Client: The target is DNA topoisomerase I from Cellvibrionales: MTTHISAVNQKLVFARQLLRMLDAGGSSVSRTHQIAATAQSVAVQLHQAWFWHCRNIAEGYKLQDLESVTDGDSLVALLAKQGKCPGEAVELQTLQHDPNSWLSELLLAHKNIYLLPVVRKAEMDVDRLPIISLDGPAVVEWTIEAAQLWLQSLQELIDRHREMMIEF

The starting antibody Fv, numbered sequentially along each chain, is: VH: QVQLVQSGGGVVQPGRSLKLSCLASGYTISKHVMNWVKQRPGRGLEWIGRIKTLSGNTHYNQDFKDRFTISRDKSKNTLYLQMNSLRPEDTAVYYCARRKDFAFEDWGQGTLVTVSS VL: DIQMTQSPSTLSASVGDRVTITCKASENVGLLLSWYQQKPGKAPKLLIYGISKLQTGVPSRFSGSGSGTDFTLTISSLQPDDFATYYCGQLLGSDSTFGQGTKVEVK

Predicted complex (target, then binder):
């Protein structure tokens, strides 16, 4: 049993617990902040699960330099140096670069947590807190629906990859 | 099981507008990328555009972006294609399609639009 | 735009023949290459996704191969039900695009 599998599982559990703890109470300003804080925290946990999953795949294919694996691109490139091109690695790389995939959206949302906000004054509402957004077309609205989709999609991907790797 | 049932086609005169519908069953469209595809009689498949149903974000083939608009109603589980300023070359079968990660996995039965005077 | 070029445009074959259809992308499409079958008056039907993965319910005589920009659909032993038009499609670009189609006809 590898520590990478345990790290992935831990982050998935953390994401589920965050969503479960979200209060189902009535609408309020506090509710809006709870939703945003929860969705951002879920994105952080799922980004970490994805990161460790890339390393879990690398470890399963006996890559020597696991610490250099940081994403789908490094995973594919480093495995190629050892003459290997597993479908799981190519799938992660493909999803990372597909602008329509749930993975690229998760990664963009996670990146946006660390960028300075842009407030659009013309859209401000008296009963609504400003939504922090990025410049240009990449506007992230933090919703429970998005966080649930990312969790479900990542869990399904990981389960399918683990099943493929058991067959080795 | 997923089904996409289309409606709203017909014969229209040039310059008119038409709105096509695509009703989904067996899943909630809000979790998927939905697409429209055009096929002129005896011709190949031409992608029109897609909507990320959860956010409402759209992207269009340049040839259609000025006249065609993709929208959805999450409460009715329905995808729409609004076609304006119709031309004879818009005569085609129009398909809605659900994208699951790597392919257009599910297709509607198609809706014929005929633009003639 | 990623352009998809299929060949041949038309192919005459007999039942039992091995049929090969090729598709070339103008850029690397990763795993986002798929094959569709279309019969007259019907919607396209997904055959192959992820370059080589067989969709549920599709006969095993269909197979997909290739990588990067060059892809192949193979029908190992053509059956009467296989006379149709076949399309490749890519989903990596901002626009999705299809090959122009290959019609497989009775010889």
């Amino acid at each position: 049993m590898t520590t990478h599998i345990s790290a992935v599982n831990q982050k998935l559990v953390f994401a589920r617990q965050l969503l479960r703890m979200l209060d189902a109470g009535g609408s309020s300003v506090s509710r809006t902040h709870q939703i945003a804080a929860t969705a951002q925290s879920v994105a952080v946990q799922l980004h970490q699960a994805w990161f460790w999953h890339c390393r879990n795949i690398a470890e399963g294919y006996k890559l020597q330099d696991l610490e250099s694996v940081t994403d789908g691109d490094s995973l594919v490139a480093l495995l190629a140096k050892q003459g290997k091109c597993p479908g799981e690695a190519v799938e992660l790389q493909t999803l990372q670069h597909d602008p329509n995939s749930w993975l690229s959206e998760l990664l963009l949302a996670h990146k946006n947590i660390y960028l300075l906000p842009v407030v659009r004054k013309a859209e401000m509402d008296v009963d609504r807190l400003p939504i922090i957004s990025l410049d240009g077309p990449a506007v992230v609205e933090w919703t429970i629906e998005a966080a649930q989709l990312w969790l479900q999609s990542l869990q399904e991907l990981i389960d399918r990859h683990r099943e493929m790797m058991i067959e080795f | 099981q997923v089904q996409l049932v289309q409606s709203g086609g017909g014969v229209v005169q040039p310059g008119r507008s038409l709105k096509l519908s695509c009703l989904a069953s067996g899943y909630t469209i809000s979790k998927h990328v939905m697409n429209w595809v055009k096929q002129r009689p005896g011709r190949g498949l031409e992608w029109i555009g897609r909507i990320k149903t959860l956010s409402g974000n759209t992207h269009y083939n340049q040839d259609f972006k000025d006249r065609f608009t993709i929208s959805r109603d999450k409460s009715k589980n329905t995808l729409y294609l609004q076609m304006n300023s119709l031309r004879p070359e818009d005569t085609a079968v129009y398909y809605c399609a659900r994208r699951k990660d790597f392919a257009f996995e599910d297709w509607g039965q198609g809706t014929l639009v005929t633009v003639s005077s | 735009d990623i352009q998809m070029t299929q060949s041949p445009s038309t192919l005459s074959a007999s039942v039992g023949d091995r049929v090969t259809i090729t598709c070339k992308a103008s850029e690397n499409v990763g795993l986002l290459l798929s094959w569709y079958q279309q019969k007259p008056g019907k919607a396209p039907k997904l055959l192959i996704y992820g370059i080589s993965k067989l969709q549920t319910g599709v006969p095993s005589r269909f197979s997909g191969s290739g990588s990067g920009t060059d892809f192949t659909l193979t029908i190992s032993s053509l059956q009467p039900d296989d006379f149709a038009t076949y399309y490749c499609g890519q989903l990596l670009g901002s626009d999705s695009t299809f090959g122009q189609g290959t019609k497989v006809e009775v010889k």

Consultant: All structures and outcomes here are computed predictions, and real binding may differ.

Client: What is the net effect of heavy L54V/light L31K?

Consultant: A large predicted loss in binding. In the parent sequence, heavy L54 rests against target E145 and A146. Light L31 lies across target V90, E91 and T94, with a backbone hydrogen bond to T94. The variant cannot be placed reliably. Shortening one leucine or charging the other could spoil the fit.

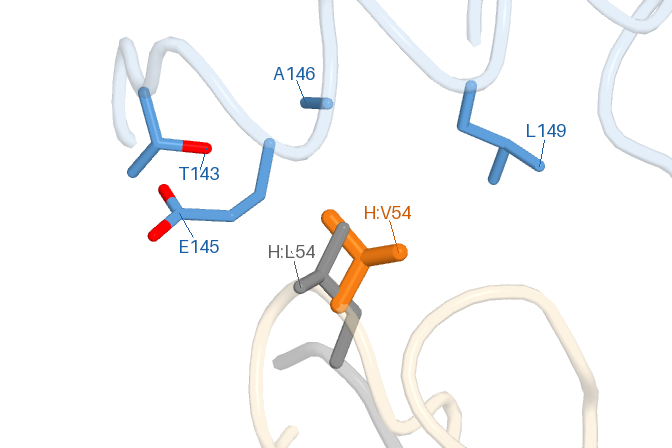
Heavy L54V beside target E145, A146 and L149, with the old side chain gray, the new one orange and the target blue. Dashes in these pictures mark polar contacts in a single prediction; the description keeps to bonds found in a majority of the models.

Client: Up, down or flat after heavy F102L/light K53A?

Consultant: Sharply down in the prediction, with no dependable binding position. Heavy F102, in CDR-H3, covers target E91 and L95, while light K53 has no consistent partner. Losing the broad aromatic ring is the likelier cause, though the changes are not separated.

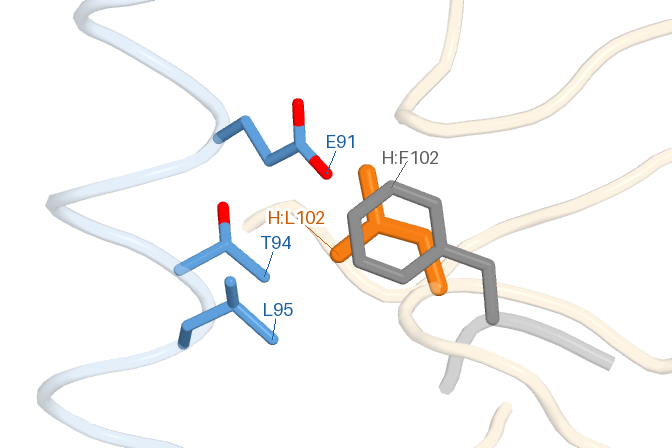
Heavy F102L with target E91, T94 and L95.

Client: What's the verdict on heavy K52R/light L92N?

Consultant: Unfavorable: much weaker predicted binding. Heavy K52 forms a salt bridge with target E105, touches N100 and hydrogen-bonds to the P99 backbone. Light L92 leans on target H97 and D98. Arginine keeps the charge but has a bulkier tip, and asparagine gives up nonpolar surface. Either might matter, but the variant's placement is too uncertain to tell.

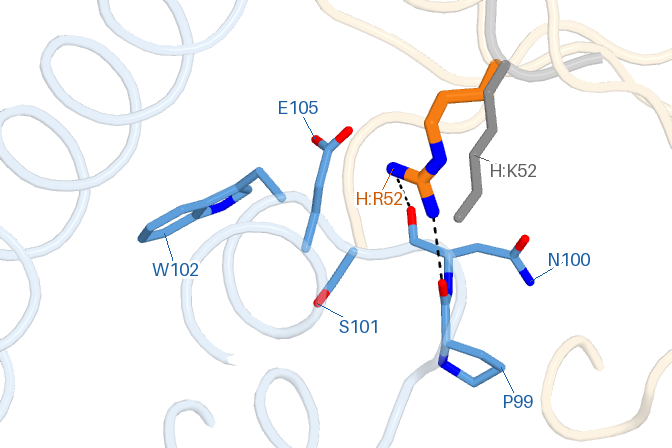
Heavy K52R near target P99, N100 and E105.

Client: Tell me what heavy V33S/light L92F does to affinity.

Consultant: It is expected to lower it greatly. Heavy V33 only grazes target N100, and serine is smaller and polar. Phenylalanine may be too bulky for light L92's place against target H97 and D98. Without a trustworthy modelled complex, both explanations are guesses.

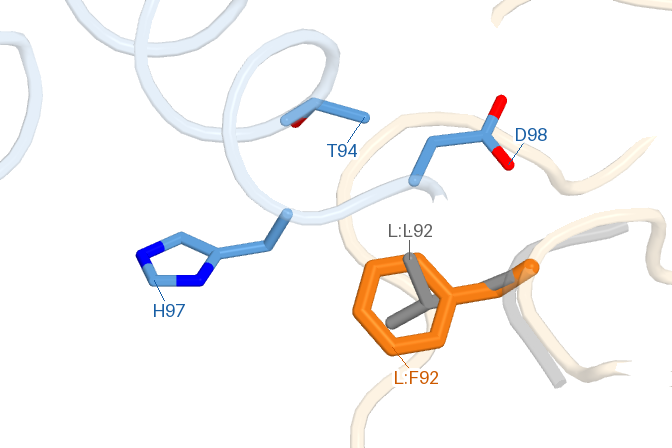
Light L92F with target T94, H97 and D98.

Client: What does heavy D101E/light G30S do overall?

Consultant: It gives a predicted gain. Both original residues hardly reach the target. Light S30 now sits against target T94 and hydrogen-bonds to it, and the longer heavy E101 does likewise with target W102. These additions apparently outweigh E101's nearness to the like-charged target E91, along with the loss of light L31's backbone bond and light L92's contact with target D98. Both changes enter the parent sequence.

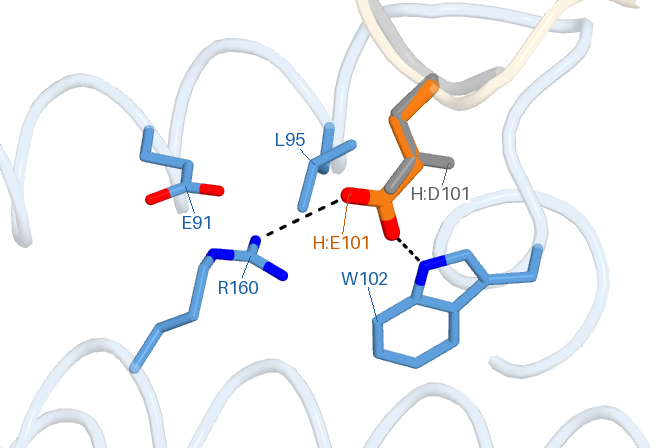
Heavy D101E among target E91, L95, W102 and R160.

Client: Which way does binding go with heavy R99I/light L32I?

Consultant: Far down, as predicted. Heavy R99 has a salt bridge with target D98, and light L32 touches target T94 and D98. Isoleucine offers the carboxylate no polar partner at heavy 99, and its branching near the backbone may fit poorly at light 32. No credible arrangement emerges to confirm either idea.

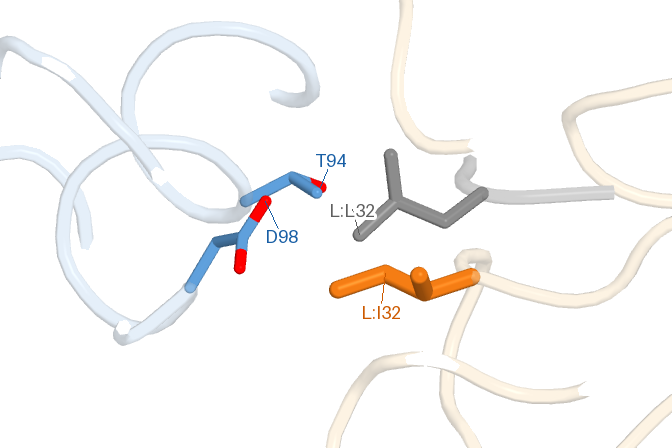
Light L32I beside target T94 and D98.

Client: How do you judge heavy R99Y/light L32G?

Consultant: Favorable: stronger predicted binding. Heavy Y99 replaces the salt bridge with a hydrogen bond to target D98 and lies against D98 and N100. Light G32 gives up nearly all of leucine's contact, perhaps making room as the antibody shifts.

Heavy V33, R50 and F102 gain contact with target N100, P99 and T94 respectively, and heavy E101 no longer crowds target E91. Heavy R50 loses its hydrogen bond to target N100, and heavy K52 its contact there. The pair is carried forward, with neither change credited alone.

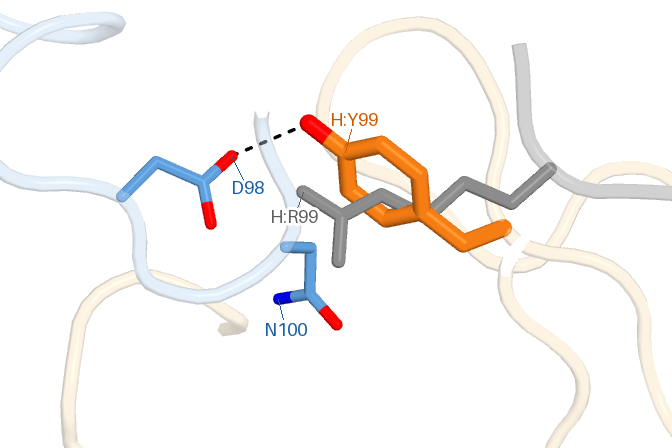
Heavy R99Y with target D98 and N100.

Client: What happens to affinity with heavy K31R/L54F?

Consultant: Predicted affinity falls. Heavy K31 skims target L149 and Q152, whereas arginine hydrogen-bonds to Q152. Heavy F54 keeps target A146 and trades E145 for E105 and L149. Heavy S55 gains a hydrogen bond to target E105, while light L92 loses a contact with target T94. The contacts do not readily explain the decline.

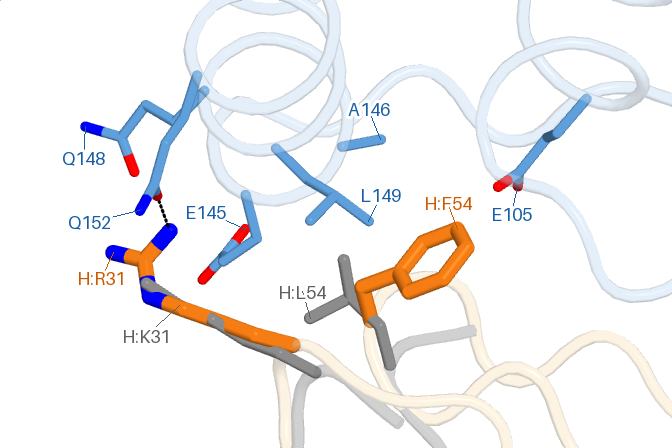
Heavy L54F and K31R near target E105, E145, A146, L149 and Q152.

Client: What is the net result of light S30L?

Consultant: A net gain in predicted binding. Serine's hydrogen bond to target T94 goes, as does light L92's contact with T94, but leucine spreads across target Q93, T94 and H97. Covering more of this helix seems worth more than one hydrogen bond, since even polar residues offer carbon surfaces. Light L30 joins the parent sequence.

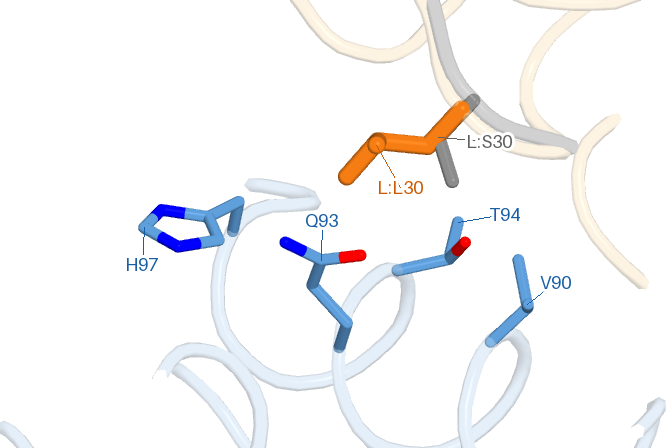
Light S30L against target Q93, T94 and H97.

Client: Up, down or flat for heavy L54A/F102Y?

Consultant: Steeply down in the prediction. Heavy A54 keeps target A146 but loses E145. Heavy Y102 still covers target T94 and L95, and hydrogen-bonds to E91 where phenylalanine lay against it. Heavy K52 and S55 gain interactions with target E105. Lost leucine surface or the cost of burying a hydroxyl could be responsible.

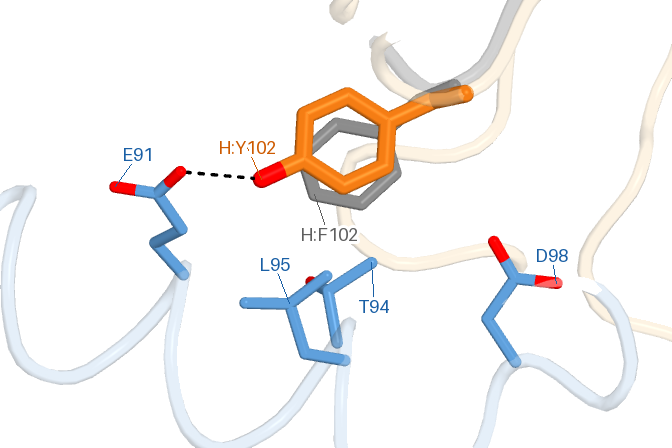
Heavy F102Y with target E91, T94 and L95.

Client: Your verdict on heavy L54H?

Consultant: Indifferent: no real change in predicted binding. Histidine keeps leucine's contacts with target E145 and A146, reaches L149 and hydrogen-bonds to E105. Heavy K74 also forms a salt bridge with target E145. The cost of taking polar groups out of water may cancel these gains. The parent sequence keeps leucine.

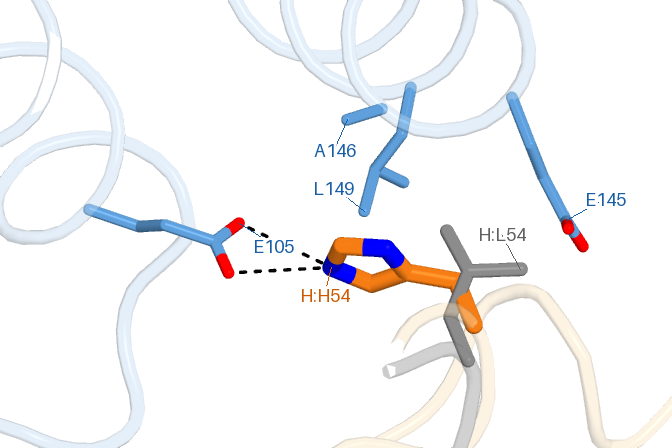
Heavy L54H among target E105, E145, A146 and L149.

Client: Tell me how light L30R/L31P affects affinity.

Consultant: It lowers predicted affinity severely, leaving the antibody's position unresolved. These two CDR-L1 leucines together cover the target helix from V90 to H97. Arginine brings a charge to that surface, and proline restricts the backbone where light L31 can hydrogen-bond to target T94. Either could disrupt the loop's fit.

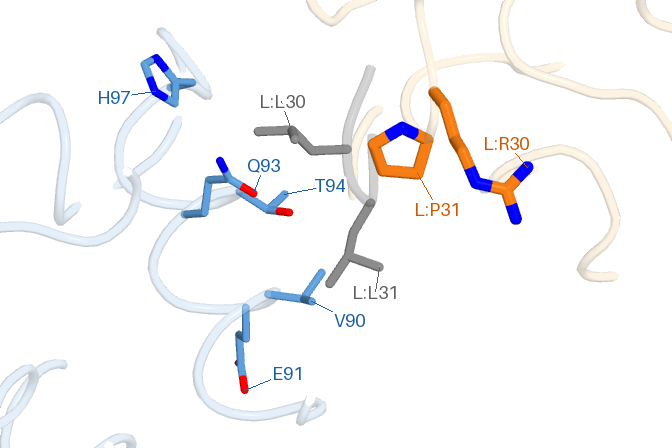
Light L31P and L30R along target V90, E91, Q93, T94 and H97.

Client: What is the net effect of heavy Y99Q?

Consultant: A large predicted loss. Glutamine only brushes target D98 and N100, losing tyrosine's hydrogen bond and close fit. The antibody shifts, heavy R50 moves from target P99 to N100, and light L91 loses its backbone hydrogen bond to N100. As this is a lone change, it suggests that polarity cannot replace tyrosine's reach and flat ring.

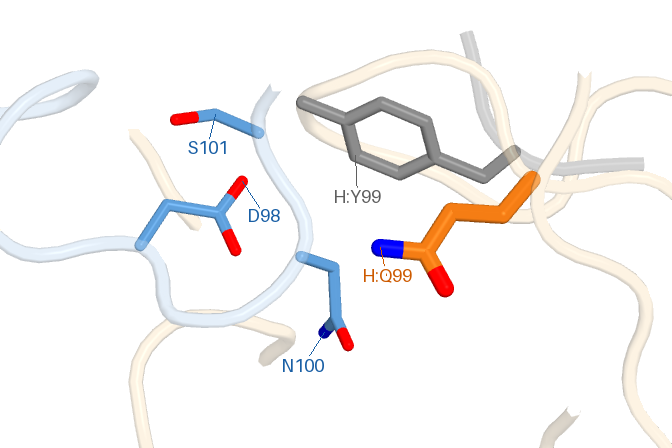
Heavy Y99Q near target D98, N100 and S101.

Client: Does binding rise, fall or hold with heavy Y99N/light G32H?

Consultant: It is predicted to fall a long way. Heavy N99 loses target D98 and scarcely reaches N100. Light H32, unlike glycine, touches D98 and hydrogen-bonds to it. Heavy R50 leaves target P99 to bond with N100, and heavy K52 gains contact with target E105, but light L91's backbone bond disappears again. Another partner for D98 apparently does not make up for the tyrosine.

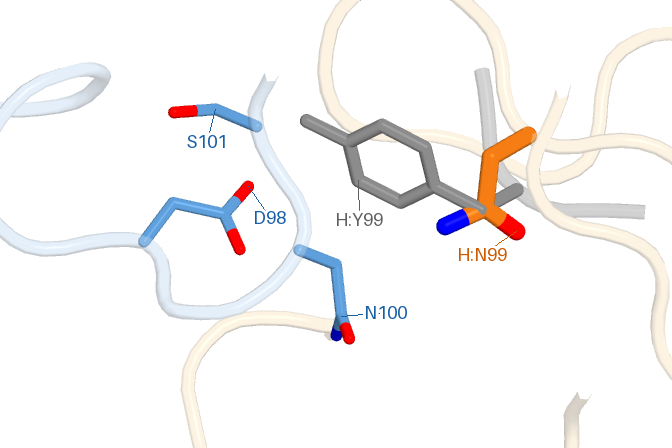
Heavy Y99N near target D98, N100 and S101.

Client: What's the verdict on light L30I/L92R?

Consultant: Unfavorable: weaker predicted binding. Light I30 meets the same target residues as leucine, Q93, T94 and H97. Light R92 keeps target H97 but loses D98, forming no salt bridge despite its charge, and neighboring light L91 loses its bond to target N100. That points toward the arginine, without clearing the isoleucine.

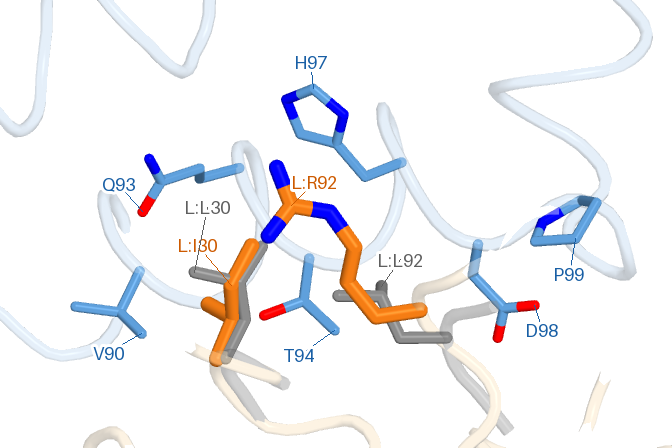
Light L30I and L92R with target Q93, T94, H97 and D98.

Client: What does heavy L54R/light L91P do to affinity?

Consultant: It leaves predicted affinity about the same. Heavy R54 retains target E145 and A146 and adds a salt bridge with E105. Light P91 preserves the backbone bond to target N100, and light L92 gains target T94. However, heavy Y99 and F102 lose their close fit with target D98 and E91 respectively, which may offset the gains. Neither change is kept.

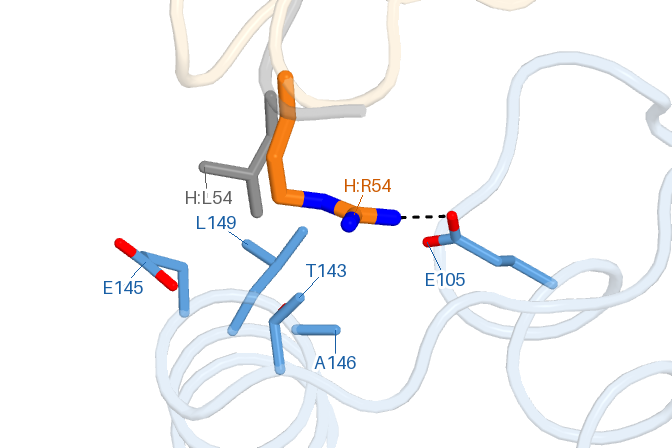
Heavy L54R with target E105, E145 and A146.

Client: Which design comes out best?

Consultant: The one with heavy R99Y/D101E and light G30L/L32G relative to the start. It has far better predicted binding and a confidently modelled interface: VH: QVQLVQSGGGVVQPGRSLKLSCLASGYTISKHVMNWVKQRPGRGLEWIGRIKTLSGNTHYNQDFKDRFTISRDKSKNTLYLQMNSLRPEDTAVYYCARYKEFAFEDWGQGTLVTVSS VL: DIQMTQSPSTLSASVGDRVTITCKASENVLLGLSWYQQKPGKAPKLLIYGISKLQTGVPSRFSGSGSGTDFTLTISSLQPDDFATYYCGQLLGSDSTFGQGTKVEVK

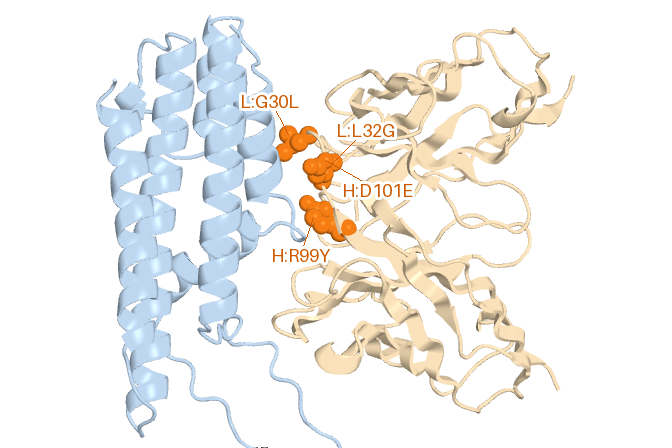
The whole final complex, with the target pale blue, the antibody pale orange and the side chains that differ from the start as orange spheres.

Client: What does this target want from a binder?

Consultant: The predictions favor broad side chains over the target's V90 to H97 helix: leucines at light 30, 31 and 92, and phenylalanine at heavy 102. At the target's D98 to N100 loop, they favor tyrosine at heavy 99, supplying both a ring and a hydrogen bond, paired with glycine at light 32. Heavy V33, R50 and K52 and the light 91 backbone also hold that loop. Glutamate at heavy 101 is retained, though its own benefit is not isolated.

Heavy 54, facing target E145 and A146, is more permissive. Leucine and histidine fare alike, as does arginine alongside light L91P, while variants with alanine, valine or phenylalanine there fare worse.

The predictions argue against small amides at heavy 99 and, less directly because those changes come in pairs, against replacing heavy K52, heavy F102, light L31 or light L92. Extra hydrogen bonds and salt bridges do not reliably improve predicted binding, so avoid trading a close fit for them.